# Design review: a nanobody against SdhE

The target is the FAD assembly factor SdhE from Gammaproteobacteria.

Target sequence: MSVRSETFRRIQWQCRRGLNEVEVILIPFLEQQFEQLSSEEQQTFEVLLANEDMDLFDWFTRRAVSDEDSVQLLVEKILSCVESKF

Starting nanobody, numbered sequentially rather than by an antibody scheme: QVQLQESGGGLVQAGGSLRLSCAASGNIYRIIKTGWYRQAPGKEREFVASILLGVDKKYADSVKGRFTISRDNAKNTVYLQMNSLKPEDTAVYYCAVVGVESPYDYEQNSYWGQGTQVTVSS

Predicted complex (target, then binder):
Amino acid sequence: MSVRSETFRRIQWQCRRGLNEVEVILIPFLEQQFEQLSSEEQQTFEVLLANEDMDLFDWFTRRAVSDEDSVQLLVEKILSCVESKF
Amino acid sequence: QVQLQESGGGLVQAGGSLRLSCAASGNIYRIIKTGWYRQAPGKEREFVASILLGVDKKYADSVKGRFTISRDNAKNTVYLQMNSLKPEDTAVYYCAVVGVESPYDYEQNSYWGQGTQVTVSS
């Protein structure tokens, strides 16, 4: 999105979590990468955000994988952005 | 200004152990990932180990079973326990961190330490 749309603001709100460990991964990804995602990936991100903080934490720490392949592929993309910084 | 300080390097005989520490200081709100890399003379820097969110640990194949990474959240310190050391482990070991400096700006930044020498004699 070239302009901060109502959709972006709604998703931004959903990235605010009760668990800071998840939030510090989600918010930078949203701000830096979300607009470069395909429409399908953006919809998948919204599906991902509908899950509970502990599920997200378990996925981001690789203690669990999502049962939905598209969500798991997006989890790995989110993690690769953190891992690519060095 | 975030600074990383490695410590615990030195000279050890083959089969011995060392414990490296990486302490972060300065304005850091959250550490997301810490990694250890090493570089021997004339070689490229190579990955050794990493820990993500204090939970997800990864190791290079050459160190699996001998090295253990861990994090002490209370001290913002990450450790690399190196057992059964070999002359091939001789290198400068670097700590690297991905973190967020402020609860008001979630920009992820990367930082590198200056390195600590590990020398393993035969």
């Amino acid at each position: 999105m070239s302009v901060r749309s109502e959709t972006f603001r709604r998703i931004q709100w959903q990235c605010r979590r009760g668990l800071n460990e998840v939030e510090v991964i989600l918010i930078p990804f949203l701000e830096q990468q979300f607009e470069q995602l395909s429409s399908e990936e953006q919809q998948t991100f919204e599906v991902l955000l509908a899950n509970e903080d502990m599920d997200l934490f378990d996925w981001f720490t690789r203690r669990a994988v999502s049962d939905e392949d598209s969500v798991q592929l997006l989890v790995e993309k989110i993690l690769s952005c953190v891992e690519s910084k060095f | 200004q975030v600074q990383l300080q490695e410590s615990g390097g030195g000279l050890v005989q083959a089969g011995g152990s060392l414990r490296l520490s990486c302490a972060a200081s300065g304005n850091i709100y959250r550490i997301i990932k810490t990694g250890w890399y090493r570089q021997a003379p004339g070689k490229e820097r190579e990955f050794v180990a990493s820990i993500l969110l204090g939970v997800d640990k990864k190791y290079a194949d050459s160190v699996k079973g001998r090295f253990t990474i861990s994090r002490d959240n209370a001290k913002n310190t990450v450790y690399l326990q190196m057992n059964s050391l070999k002359p091939e482990d001789t290198a400068v070991y670097y700590c690297a961190v991905v973190g967020v400096e402020s609860p008001y700006d979630y920009e992820q930044n990367s930082y590198w330490g200056q390195g600590t020498q590990v020398t393993v004699s035969s």

Every structure described here, and every gain, loss or tie in affinity, is a computational estimate rather than a measurement.

## CDR1 and CDR2 against the target's helices

Variant L52T has a predicted affinity far below that of the starting design, which serves as the first reference. Binder L52, in CDR2, only grazes target F60, T61, R62, L79 and V82, yet with threonine there the complex can no longer be modelled reliably. Such light contacts do not explain so large a loss. Leucine may support the shape of the loop or cover a mostly nonpolar patch in a way that the shorter, more polar threonine cannot.

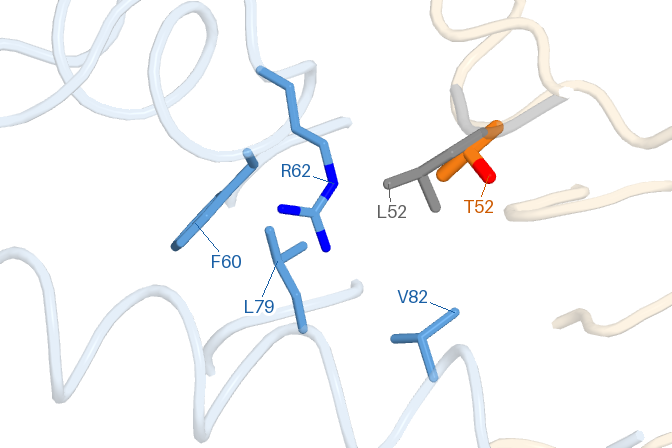
L52T is shown with the old side chain in gray, the new one in orange, and target F60, R62, L79 and V82 in blue. In every panel, a dashed line is a polar contact in that particular model; only those that persist from model to model count as bonds in the text.

Carrying K33R/V100T, the nanobody is expected to bind more weakly than the reference. Arginine at binder position 33 rests against target F86 as lysine does, while threonine at position 100 gives up valine's contact with target V24. Binder L53 also loses target F57, and the hydrogen bond to target N20 passes from binder Y29 to R30. A hydroxyl facing a nonpolar surface is a plausible cost, but the effects of the two substitutions cannot be separated.

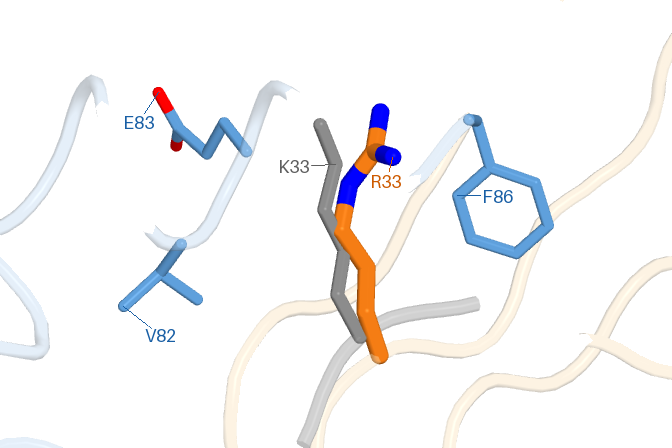
K33R is shown with target V82, E83 and F86.

With L53F, predicted affinity decreases relative to the reference. Binder L53 sits among target E21, I25, F57 and T61. Phenylalanine keeps three of these and reaches target V24, but loses F57. Both side chains are hydrophobic, so the difference probably lies in shape, with branched leucine fitting this spot better than a flat ring.

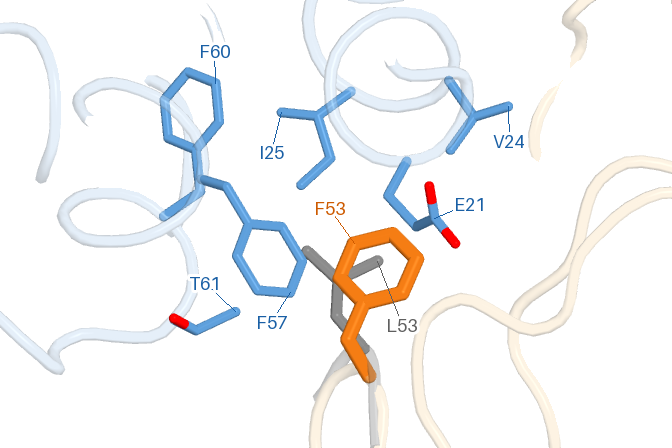
L53F is shown among target E21, V24, I25, F57, F60 and T61.

Variant Y29L/I32F is modelled as a severely compromised binder, and the starting design remains the reference. There, binder Y29 forms a hydrogen bond to target N20, and binder I32 lies against target V24 and I25. The variant has no dependable placement on the target. Leucine cannot make the tyrosine's hydrogen bond and phenylalanine may crowd the helix, so either substitution or both could be responsible.

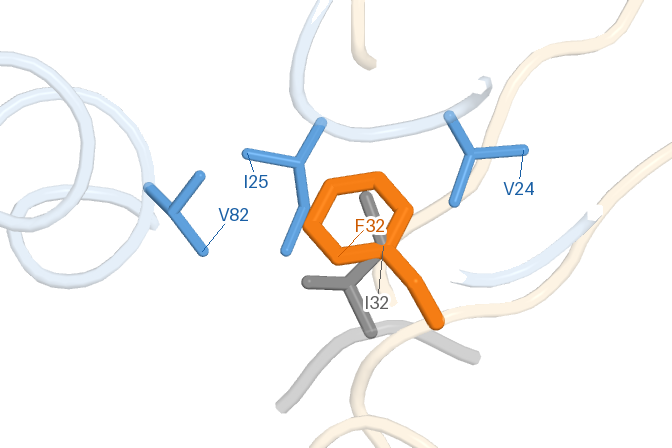
I32F is shown with target V24, I25 and V82.

## CDR1 and its neighbours, from target N20 to F86

For R30S/K57T, predicted affinity improves, and this variant becomes the reference. Binder R30 touches target N20 and V24, whereas serine touches only V24. Binder position 57 has no lasting contact before or after. Nearby, binder Y29 trades its hydrogen bond for packing against target N20 and V24, and binder K75 gains a salt bridge to target E21. Removing the long, charged arginine may let this edge settle differently, although an indirect contribution from K57T is also possible.

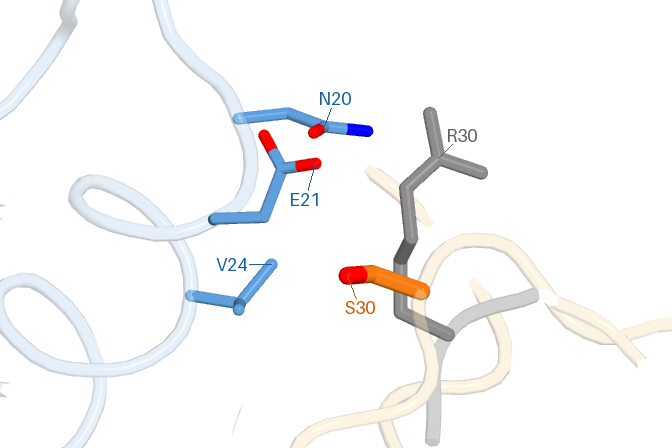
R30S is shown with target N20, E21 and V24.

Carrying S30F, the nanobody is predicted to bind about as well as the reference, so serine stays. The ring adds target N20 and E21 to the existing V24 contact. Meanwhile, binder Y29 switches from packing back to its hydrogen bond with target N20, and binder I32 loses target I25. These gains and losses may cancel.

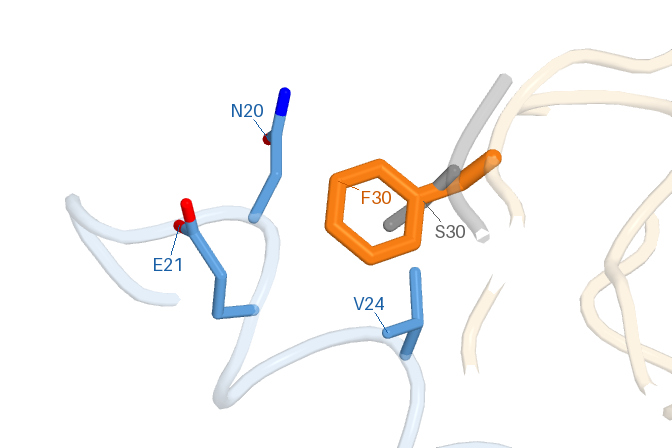
S30F is shown beside target N20, E21 and V24.

Following K33L, computed affinity increases, and the substitution is carried forward. Lysine at binder position 33 contacts only target F86, while leucine contacts V82, E83 and F86. As the only substitution, it can be credited with the gain. The likely reason is that target V82 and F86 offer a nonpolar surface better matched by a branched hydrocarbon than by a charged side chain, even with the acidic E83 close by.

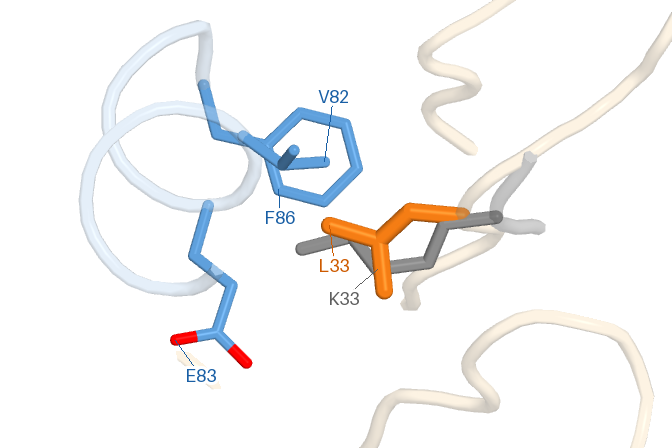
K33L is shown with target V82, E83 and F86.

Variant I32V is modelled as equivalent to the reference and is not kept. Valine, one carbon smaller, holds on to target V24 but no longer reaches I25, and binder S30 also slips off target V24. Those two lost contacts appear to be dispensable here.

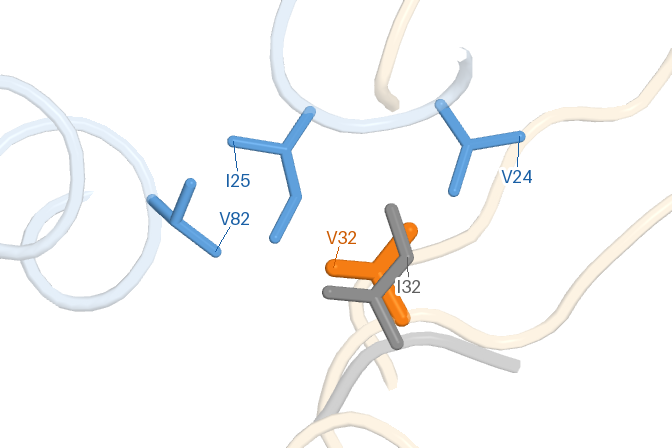
I32V is shown next to target V24, I25 and V82.

## CDR3 and the surroundings of target F86

For Y29L/Y106H, predicted affinity is diminished, and the reference stands. In the current reference, binder Y29 both hydrogen-bonds to target N20 and lies against N20 and V24. Leucine makes no persistent contact, although binder S30 picks up a hydrogen bond to target N20. In CDR3, histidine at position 106 keeps tyrosine's contacts with target E23, V24, I27 and P28 but lacks its hydrogen bond to E23. The loss of contact is more complete at binder position 29, which suggests, without proving, that Y29L is the greater cost.

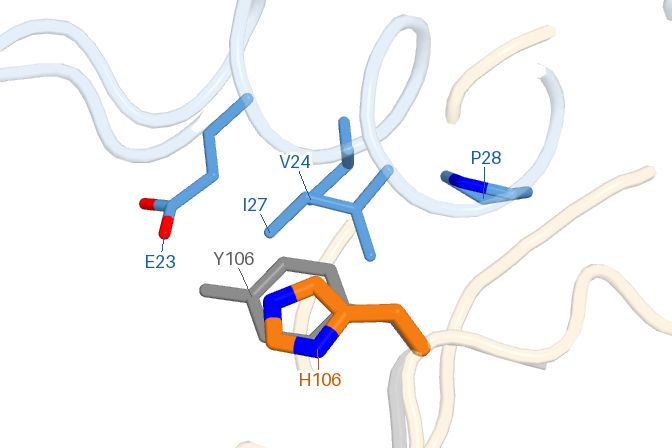
Y106H is shown with target E23, V24, I27 and P28.

Carrying T34S, the nanobody is expected to bind more strongly, and it becomes the reference. Binder position 34 only brushes target F86 with either side chain, so its own contacts do not account for the gain. Around it, binder F47 and S50 come into contact with target F86, and binder Y37 gains a hydrogen bond to that residue's backbone, while binder L33 loses target V82. Removing a methyl group may allow the target's terminal phenylalanine to seat more closely against the framework.

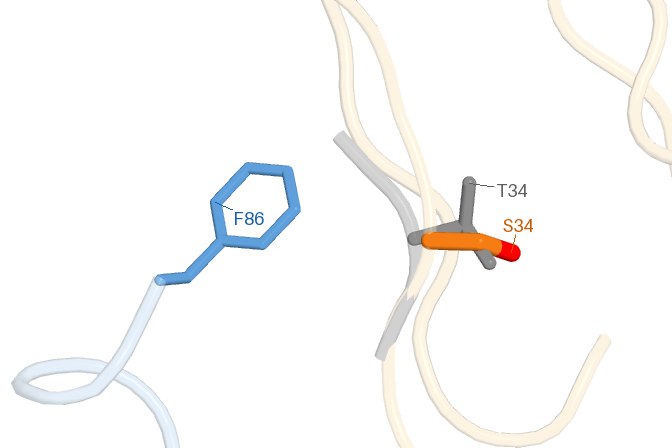
T34S is shown with target F86.

With L33I/Y106M, predicted affinity increases, and both substitutions are carried forward. Isoleucine at binder position 33 touches target E83 and F86, as leucine does in the reference. Methionine at position 106 covers target E23, V24, I27 and P28 but gives up the hydrogen bonds that the reference tyrosine makes to target R16 and E23. Binder Y29 now bonds to target E23 instead. Neither substitution can be credited alone, but the result suggests that packing matters more than hydrogen bonding at position 106. It also makes the missing bond a doubtful explanation for Y29L/Y106H.

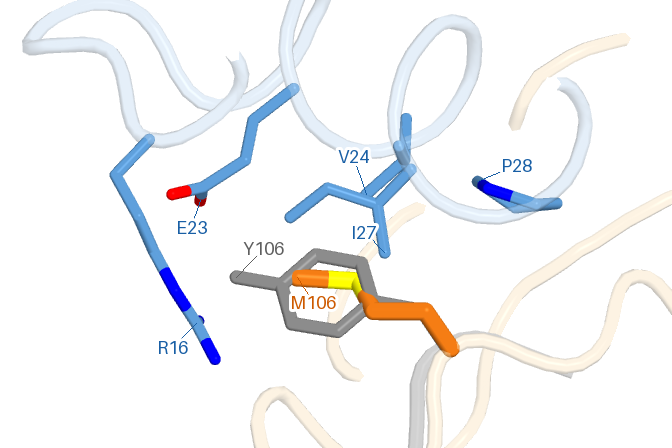
Y106M is shown with target R16, E23, V24, I27 and P28.

## Around target T61, V24 and F86

Variant D56N behaves in the predictions much like the reference, and aspartate stays. Binder D56 touches target T61 and R62 and forms a salt bridge with R62, but it also lies near the negative charge of target E83. Asparagine loses both the attraction and the repulsion, and gains a hydrogen bond to the backbone of target T61. The exchange appears to be about even.

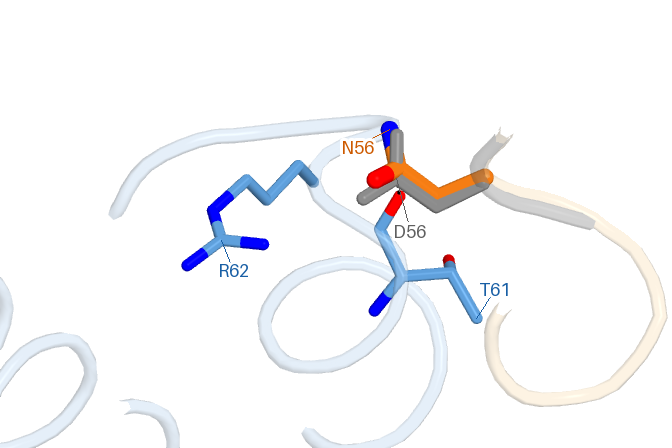
D56N is shown with target T61 and R62.

For S30M, predicted affinity is retained, and the reference is unchanged. Like phenylalanine, methionine extends beyond target V24 to N20 and E21, and again binder I32 loses target I25. Binder Y29 also loses its hydrogen bond to target E23. Added bulk at this position seems to redistribute contacts without a net benefit.

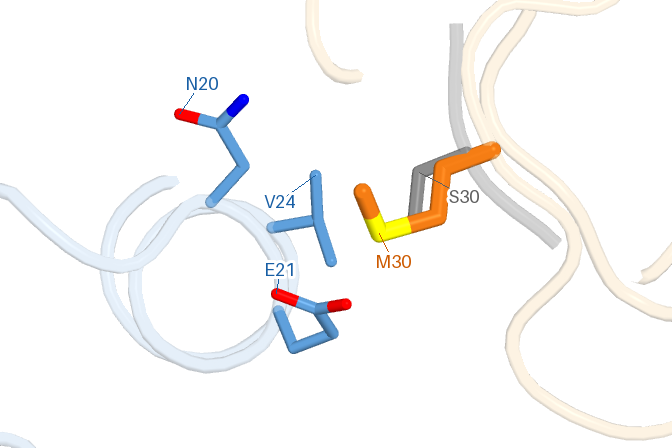
S30M is shown alongside target N20, E21 and V24.

Carrying V55I, the nanobody is expected to bind no differently from the reference, so valine stays. Both side chains lie against target F57, T61 and R63. There seems to be room for the extra carbon, but it reaches no new partner.

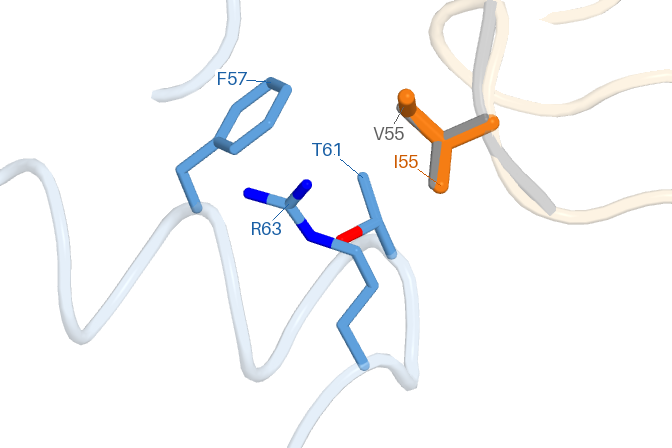
V55I is shown with target F57, T61 and R63.

Following S30N, computed affinity is maintained, and serine again stays. Asparagine touches only target V24, just as serine does. With small, polar, aliphatic and aromatic residues all performing alike, binder position 30 looks tolerant of uncharged side chains.

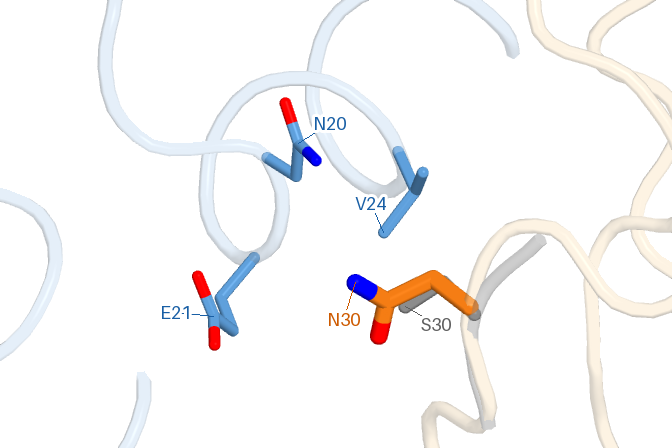
S30N is shown near target N20, E21 and V24.

Variant S50P/V100L is predicted to be a far weaker binder than the reference and is discarded. In the reference, binder S50 touches target F86 and binder V100 touches target V24, but the variant yields no trustworthy complex to compare. Proline removes a backbone NH and may distort the strand leading into CDR2, while leucine may be too large for the space at position 100. Either could cause the loss.

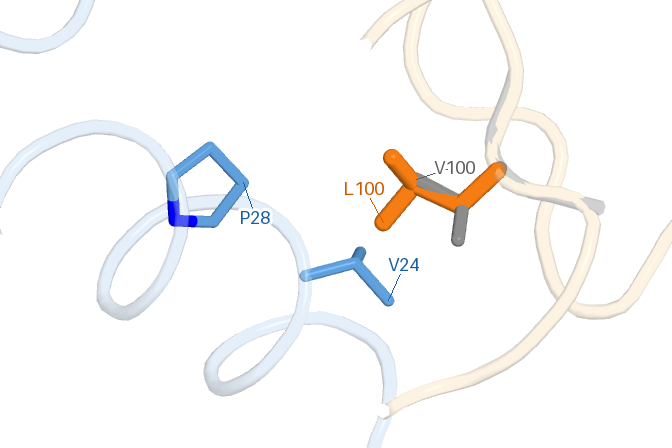
V100L is shown with target V24 and P28, with the variant laid onto the reference's pose.

## The whole interface

The best design overall carries R30S/K33I/T34S/K57T/Y106M. Its interface is modelled with confidence, and it is predicted to bind far better than the starting nanobody.

Final sequence: QVQLQESGGGLVQAGGSLRLSCAASGNIYSIIISGWYRQAPGKEREFVASILLGVDTKYADSVKGRFTISRDNAKNTVYLQMNSLKPEDTAVYYCAVVGVESPYDMEQNSYWGQGTQVTVSS

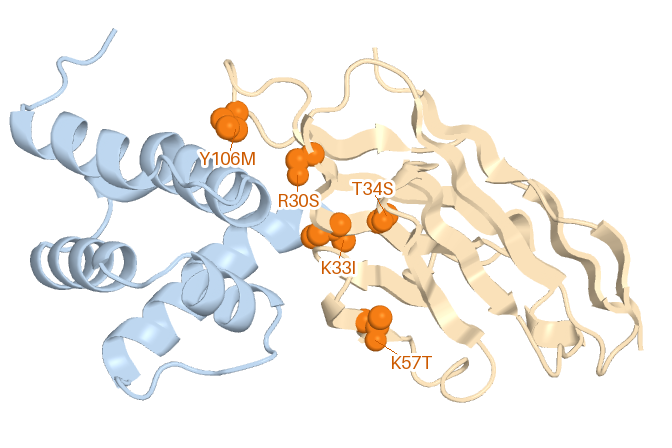
The final complex is shown with the target in pale blue, the binder in pale orange, and the side chains that differ from the start as orange spheres.

The predictions favor a binder that surrounds target F86. Binder Y37, F47, S50, A96 and V98 line that site, best accompanied by leucine or isoleucine at position 33 and a small serine at 34. The improvements at 33 and 34 are the only ones traced to single substitutions. Alongside, binder Q108 and S110 hydrogen-bond to the target's backbone, and binder K58 pairs with target E83.

Along the target helix from N20 to P28, the predictions favor mostly nonpolar packing, with binder tyrosine at 29, isoleucine or valine at 32, valine at 100, and methionine at 106, the last tested only together with I33. Around target F57 and T61, they favor binder leucines at 52 and 53 and either valine or isoleucine at 55. Binder position 56 accepts aspartate or asparagine, and position 30 accepts varied uncharged residues with no reward for size.

The clearest substitutions to avoid, on these predictions, are L52T and L53F. Y29L, I32F, K33R, S50P, V100T, V100L and Y106H also call for caution, though each appears only in unfavorable pairs and its individual effect is unknown.